# Reshaping an antibody against an archaeal DUF59 protein

The antibody Fv covers a patch of an archaeal DUF59 domain-containing protein where two histidine-bearing loops meet helices that display both hydrophobic and charged side chains. All structures and outcomes here are computational predictions, untested by experiment.

Target: MSTRSYAKLQRQVAEVFANWQDPHGRGSLNENGDLKGIEISESGQIRMAINPAHPHCPCCLIDFRDLRTTLLKNKRINSVEINIIGIPANNRWANAINE

Starting antibody: VH: QVQLVQSGAEVKKPGASVKVSCKASGYTFEYYAIHWVRQAPGQGLEWMGTILFLIGATNYAQKFQGRVSMTRDTSTSTVYMELSSLRYEDTAVYYCARLDPYRDPTTGRLYNAGLDYWGQGTLVTVSS VL: QSVLTQPASVSGSPGQSITISCTGTSSDVGSYNDVSWYQQHPGKAPKLMIYEVSERPSGVSSRFSGSKSGNTASLTISGLQAEDEADYYCFSDIRKSGAVFGGGTKLTVL

Co-folded model of the target and the binder:
Amino acid sequence: MSTRSYAKLQRQVAEVFANWQDPHGRGSLNENGDLKGIEISESGQIRMAINPAHPHCPCCLIDFRDLRTTLLKNKRINSVEINIIGIPANNRWANAINE
Amino acid sequence: QVQLVQSGAEVKKPGASVKVSCKASGYTFEYYAIHWVRQAPGQGLEWMGTILFLIGATNYAQKFQGRVSMTRDTSTSTVYMELSSLRYEDTAVYYCARLDPYRDPTTGRLYNAGLDYWGQGTLVTVSS
Amino acid sequence: QSVLTQPASVSGSPGQSITISCTGTSSDVGSYNDVSWYQQHPGKAPKLMIYEVSERPSGVSSRFSGSKSGNTASLTISGLQAEDEADYYCFSDIRKSGAVFGGGTKLTVL
């Protein structure tokens, strides 16, 4: 995509994260420390690394699936992969989220 | 109606194992956790651990680490708790309880709705 | 291991209000809203009374309310009635360590 479209995509993604409230009342995704890394390609591919604070709570599993679904509503985004790190069964989490 | 139905009472000897079942019915939502909680006679509630039903991920209280195993059978909507190397102090009523996420229909906000449905309890007696 | 501290007992007369405290730490009750309260009558399974600090499930009387200040959650029962006589437990999510119940509080209605 163009440089201008790419800059707009980056701002749109940042706005989603700034407004994405944690189910456990720990603030937005920008504030709570769960998001450990993000890469946004010029081809509209997003790769993220998330360390969930509550690996025993099904709320967080739903929340990350909802995040992925919300990002994919943007026509400039072609794929979203959320990698789960730092918890037991992280591959089971990632598989359920990225389905 | 949501129900959690547990297996019947058991009498075990010290050193044996017990496996308690908890069958869920009356709902189709797969994003729930089953918590296991026990209560010794005259004592308070003691959290043992949890299993996420959809993915089978478990988290155990440190006290039970190495002695407890929680599993599920998705085809029968049943969760199992197995406690090994039983001691006299393991005599208790064992409960399963559901933690189901709640989405507020007005705000769309997702909540941890607490342990809203409980099984009837399973008495496990450890005696010689 | 984390501990939630509750008074062993509280008492009140019919029509009064009482409050049961549940004190945790800045790492659990102080930082998170995953606090719930359970009522247990003798010989019965616990019943959820309050979740998310202050939310009341359908079918629970508005006489029951919850709040939190600092590291302490509170259950308040107004208009005390004889059937409120029971044991009360708080429950908190303690992050990656899992969860814990408070020691329980016996409520006696005089």

Numbering is sequential along each chain. Antibody residues are marked heavy or light, and all others belong to the target. Each variant is built on and compared with the template, the best design so far.

## Heavy A33S

Heavy A33S is superior by the score and becomes the template. This CDR-H1 position rests against Pro58 before and after gaining a hydroxyl. The benefit may be indirect: in CDR-H3, heavy Arg109 and heavy Asn112 gain hydrogen bonds to the backbones of Pro23 and Cys59.

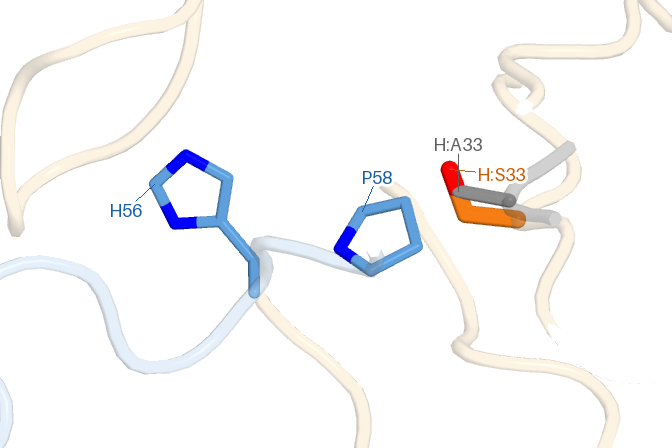
Heavy A33S near His56 and Pro58, with the old side chain gray, the new one orange and target residues blue. Each close-up shows one of several predicted models, with close polar atoms joined by dashes; the description keeps to bonds found in a majority of the models.

## Light D93N

Light D93N proves far inferior. The CDR-L3 aspartate makes a backbone hydrogen bond with His56, whereas the neutral amide lies against His54. Heavy Asn59 also loses its bond to His56, and both new CDR-H3 bonds disappear, suggesting a disturbance across the polar network.

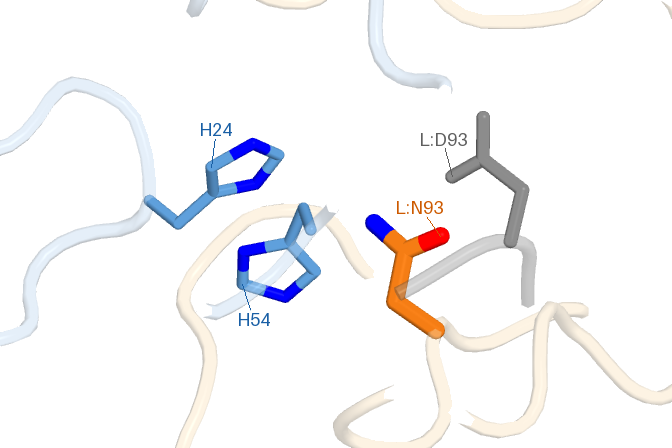
Light D93N near His24 and His54.

## Light G98F

By the score, light G98F is inferior. Like the glycine, the added CDR-L3 ring only grazes His56, while heavy Asn59 and heavy Asn112 lose their hydrogen bonds. The bulk probably unsettles its neighbors.

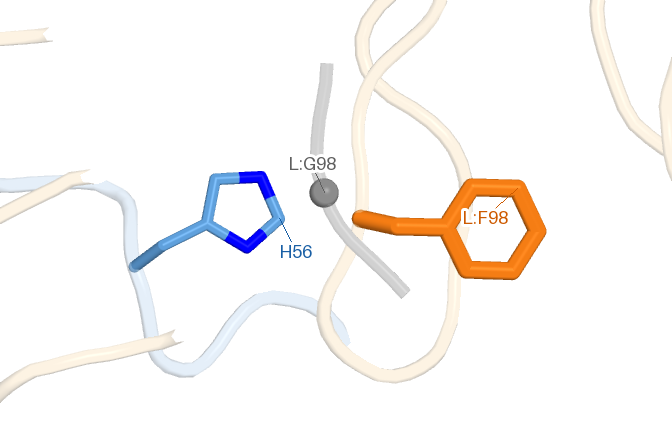
Light G98F beside His56.

## Heavy L54F/N112H and light D93N

Combining heavy L54F/N112H with light D93N gives an inferior variant. Heavy Phe54 in CDR-H2 makes fuller contact with Ala96, but heavy His112 trades Pro58 and Cys59 for His24. Light Asn93 touches His56 without the former hydrogen bond. No single replacement can be blamed.

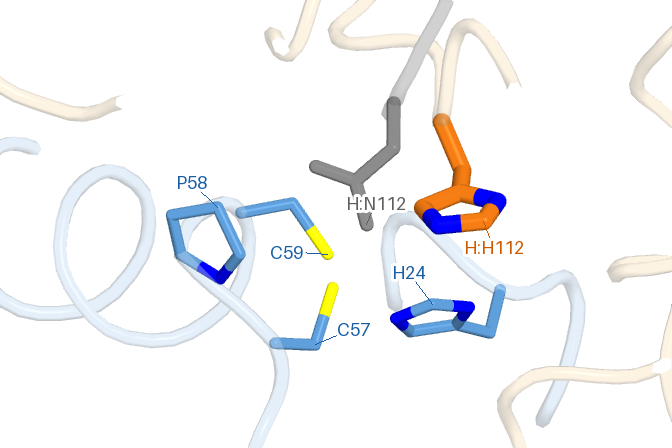
Heavy N112H among His24, Cys57, Pro58 and Cys59.

## Heavy Y31R/L52E/N59H

Heavy Y31R/L52E/N59H is far inferior, with no reliable placement on the target. In the template, heavy Tyr31 covers Leu61 and Ile62 and hydrogen-bonds to Arg65, heavy Leu52 meets His56, Pro58 and Trp93, and heavy Asn59 bonds to His56. Putting two charges against largely nonpolar surfaces is a plausible cost.

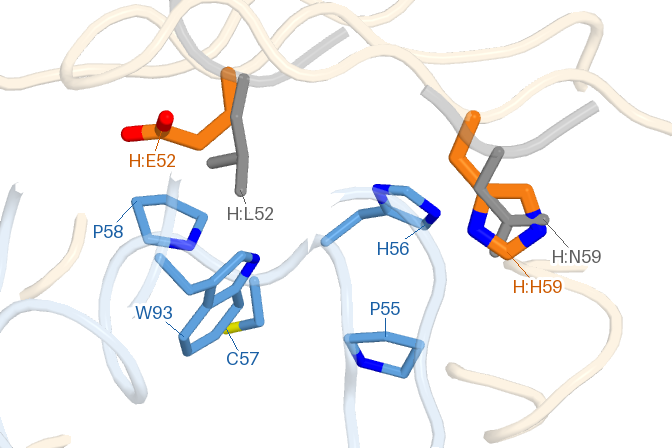
Heavy L52E/N59H near His56, Pro58 and Trp93.

## Heavy Y31S/L52Y and light S31P

Heavy Y31S/L52Y with light S31P is inferior by a wide margin, and its binding geometry is uncertain. Heavy Ser31 lacks the ring that covers the target helix, and heavy Tyr52 may crowd Pro58 and Trp93. Light Ser31 scarcely reaches His24, but proline could distort CDR-L1.

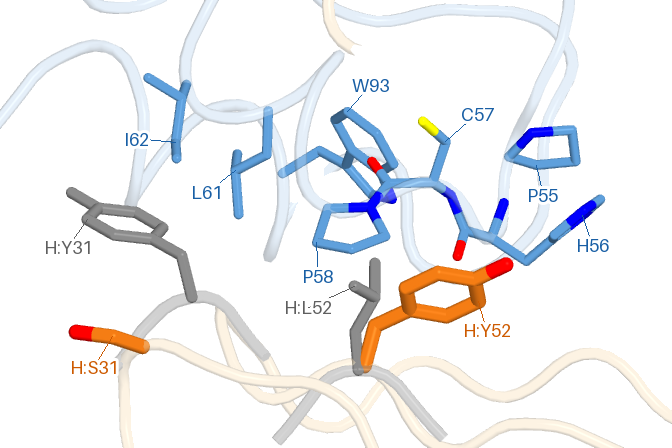
Heavy Y31S/L52Y, overlaid on the template's pose, near Pro58, Leu61, Ile62 and Trp93.

## Light D34R

The single replacement light D34R is far inferior by the score. The CDR-L1 aspartate hydrogen-bonds to His24, while arginine yields no dependable complex. A short acceptor apparently suits this histidine better than a long, positive donor.

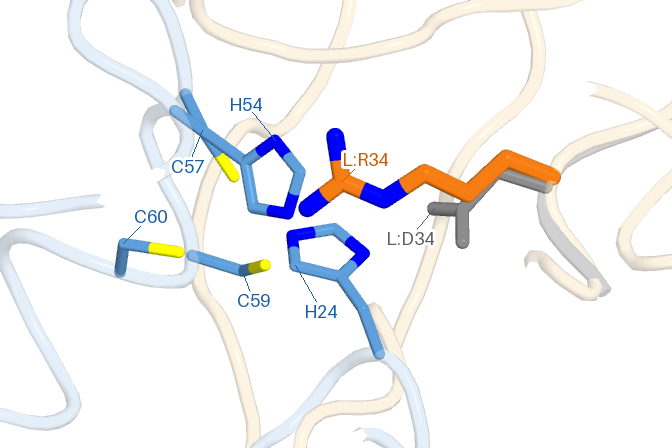
Light D34R, overlaid on the template's pose, near His24, His54 and Cys59.

## Heavy I55L/P101D and light I94T

Heavy I55L/P101D with light I94T comes out far inferior and cannot be placed reliably. In the template, heavy Ile55 contacts Arg92 and Trp93, heavy Pro101 sits against Pro58, Cys59 and Ile62, and light Ile94 meets His24 and His54. Two of these nonpolar side chains become polar or charged, which may spoil the fit.

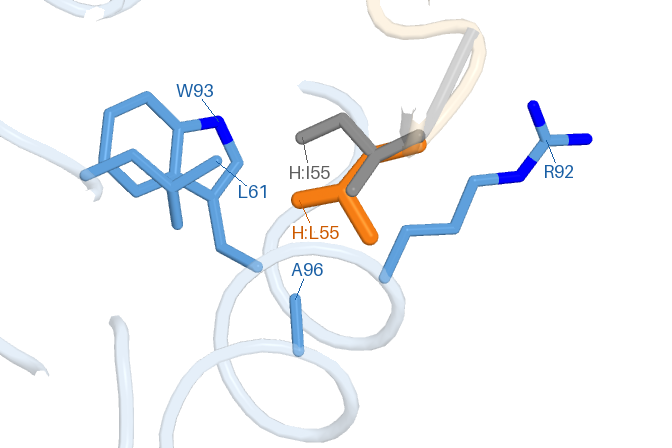
Heavy I55L, overlaid on the template's pose, near Leu61, Arg92 and Trp93.

## Heavy T50S

Heavy T50S is inferior to the template. The CDR-H2 threonine presses against His56, but serine, one methyl group smaller, hardly reaches it. Light Asp93 gains histidine hydrogen bonds while three heavy-chain bonds vanish, so the methyl may help seat the target loop.

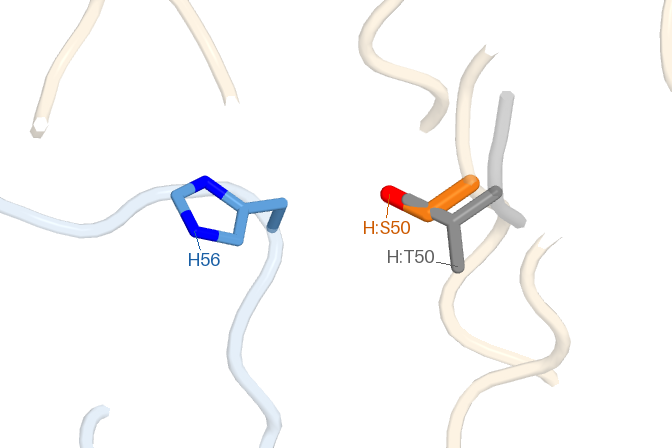
Heavy T50S beside His56.

## Heavy L52S

With heavy L52S alone, the design is far inferior, and no convincing complex emerges. Serine is probably too small and polar to replace the CDR-H2 leucine spanning His56, Pro58 and Trp93.

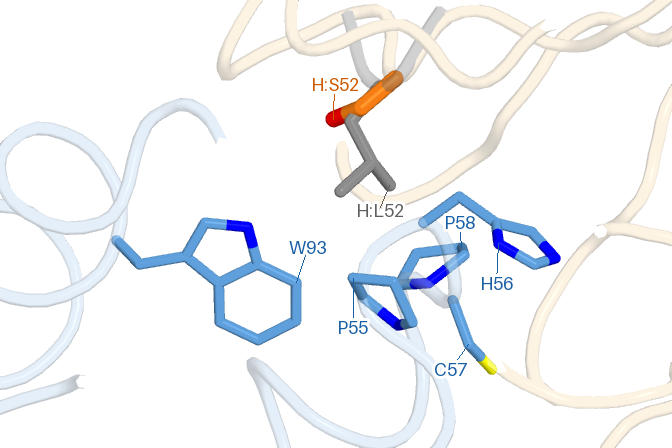
Heavy L52S near His56, Pro58 and Trp93.

## Heavy E30R/L110I and light Y32S

Heavy E30R/L110I with light Y32S is superior by the score, and all three replacements are carried forward. Heavy Ile110 keeps the leucine's contacts with Cys59 and Ile62 but leaves Asp63, a less natural partner for a hydrocarbon. Light Ser32 retains His24 while giving up Arg26 and His54. Heavy Arg30 approaches the like-charged Arg65, where glutamate had no steady contact.

Elsewhere, hydrogen bonds form from light Asn33 to His24 and light Asp93 to His54, while others break. These mixed changes do not clearly explain the gain.

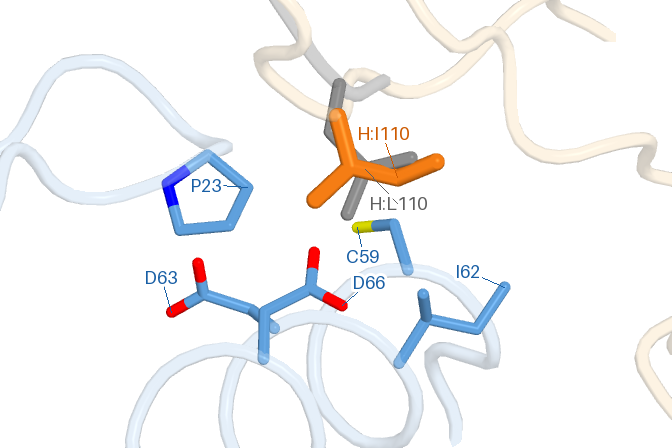
Heavy L110I near Cys59, Ile62 and Asp63.

## Heavy L52H and light D93H/G98S

Heavy L52H with light D93H/G98S is far inferior. Heavy His52 still meets Pro58 and Trp93, and light Ser98 adds a backbone hydrogen bond with His56. However, light His93 touches His54 and His56 without the aspartate's hydrogen bonds to either. That loss and the greater polarity at heavy position 52 may both contribute.

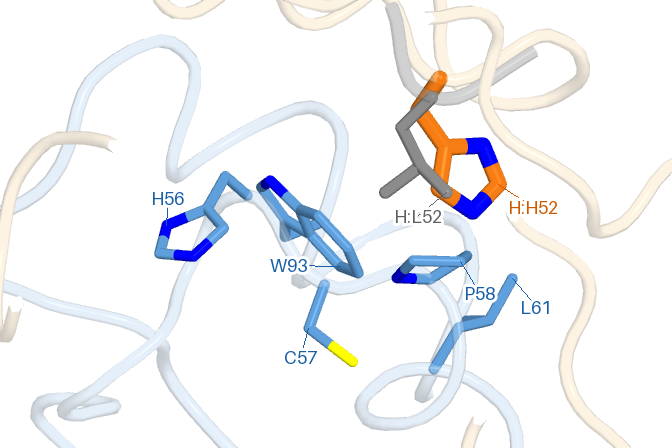
Heavy L52H near His56, Pro58 and Trp93.

## Heavy Y31F

Removing a hydroxyl with heavy Y31F leaves the design inferior by the score. Phenylalanine lies against Leu61, Ile62 and Arg65 but lacks the tyrosine's hydrogen bond to Arg65. This CDR-H1 position seems to need a polar tip on its ring.

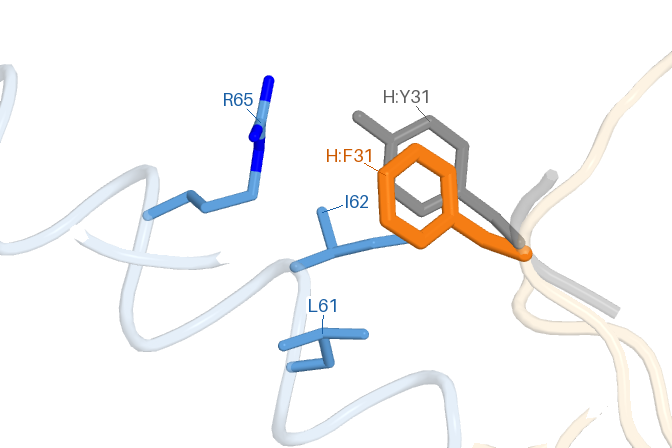
Heavy Y31F beside Leu61, Ile62 and Arg65.

## Heavy G56D/Y102K and light R95G

Heavy G56D/Y102K with light R95G is superior and becomes the template. Heavy Asp56 gains a backbone hydrogen bond with Arg92, which glycine only brushes, and brings a complementary charge. Light Gly95 gives up close contact with Ala53 but removes a positive charge near Arg26. Heavy position 102 has no steady target contact either way. Better charge matching is a plausible explanation, although no replacement is isolated.

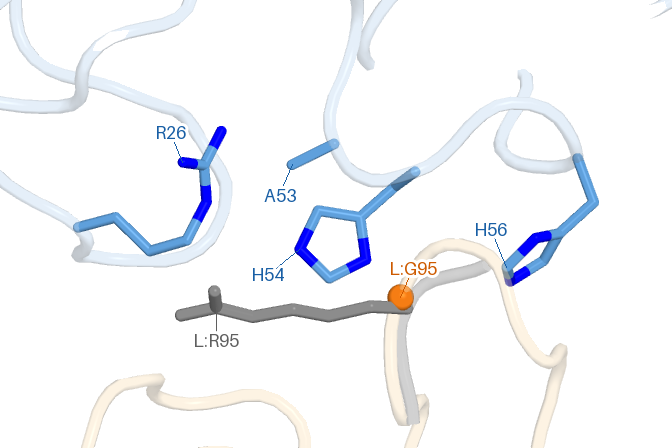
Light R95G near Arg26, Ala53, His54 and His56.

## Heavy I55Q/R103H and light D93Y

The score marks heavy I55Q/R103H with light D93Y as far inferior, and its placement is unresolved. The replacements put three interactions at risk: heavy Ile55 against Arg92 and Trp93, the salt bridge from heavy Arg103 to Asp66, and the bonds from light Asp93 to His54 and His56.

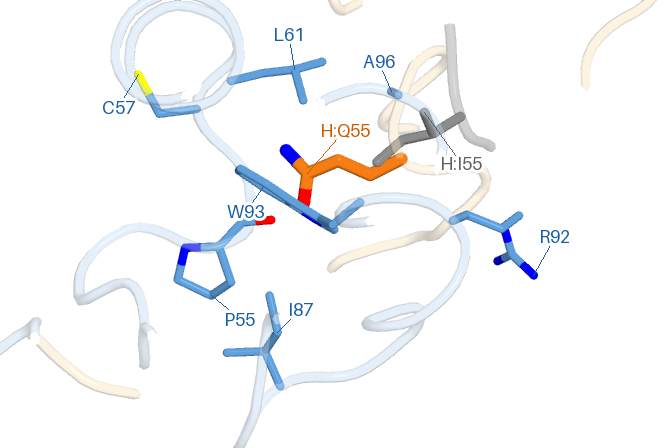
Heavy I55Q, overlaid on the template's pose, near Leu61, Arg92 and Trp93.

## Light K96Y

Light K96Y is about level by the score, so the template keeps lysine. Tyrosine loses the hydrogen bond to Asn51 but preserves contact with Pro55 and the backbone-to-backbone bond with Ala53. The main chain may matter most at this CDR-L3 position.

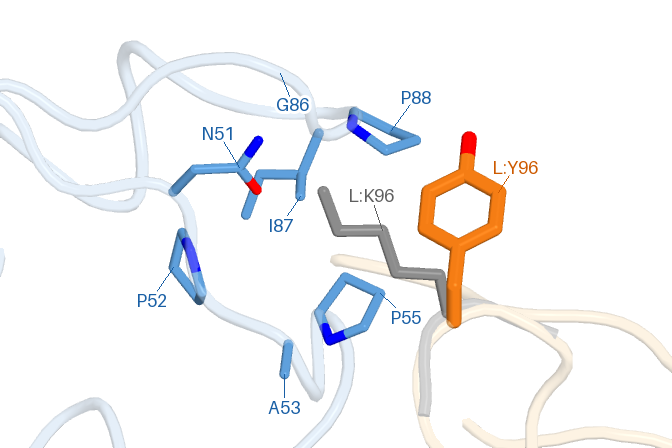
Light K96Y near Asn51, Ala53 and Pro55.

## The resulting design

The best design carries heavy E30R/A33S/G56D/Y102K/L110I and light Y32S/R95G, and is far superior to the start by the score. In its confidently predicted interface, heavy Arg30 forms a salt bridge with Glu99.

Final antibody: VH: QVQLVQSGAEVKKPGASVKVSCKASGYTFRYYSIHWVRQAPGQGLEWMGTILFLIDATNYAQKFQGRVSMTRDTSTSTVYMELSSLRYEDTAVYYCARLDPKRDPTTGRIYNAGLDYWGQGTLVTVSS VL: QSVLTQPASVSGSPGQSITISCTGTSSDVGSSNDVSWYQQHPGKAPKLMIYEVSERPSGVSSRFSGSKSGNTASLTISGLQAEDEADYYCFSDIGKSGAVFGGGTKLTVL

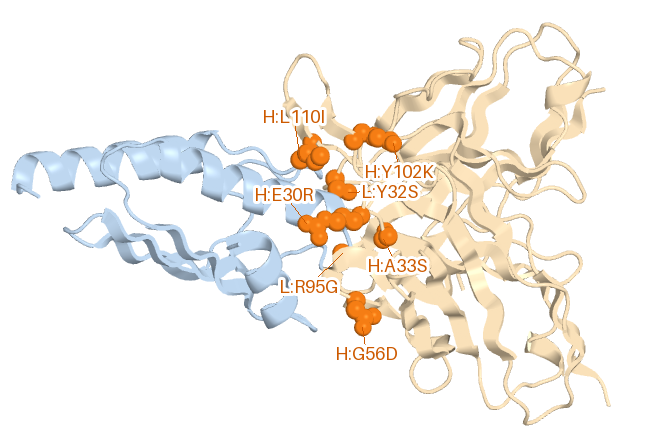
The final complex, with the target pale blue, the antibody pale orange and side chains changed from the start as orange spheres.

## What this target wants

The predictions favor nonpolar contact over Pro58, Cys59, Leu61, Ile62 and Trp93. Single replacements support a leucine at heavy position 52 and a tyrosine at heavy position 31, whose hydroxyl can reach Arg65. Heavy Ile55, heavy Pro101 and heavy Ile110 complete this cover, though they are tested only in combinations. Small hydroxyl-bearing residues also fit: heavy Ser33 against Pro58 and heavy Thr50 against His56.

For the histidine loops, the predictions favor short acidic acceptors, with light Asp34 at His24 and light Asp93 at His54 and His56. Around the rim, they suggest complementary charges: heavy Arg103 at Asp66, heavy Arg30 at Glu99 and heavy Asp56 near Arg92.

They argue against replacing those two light-chain aspartates, making heavy position 52 polar or adding a bulky ring at light position 98, and, more tentatively, against positive charge beside Arg26.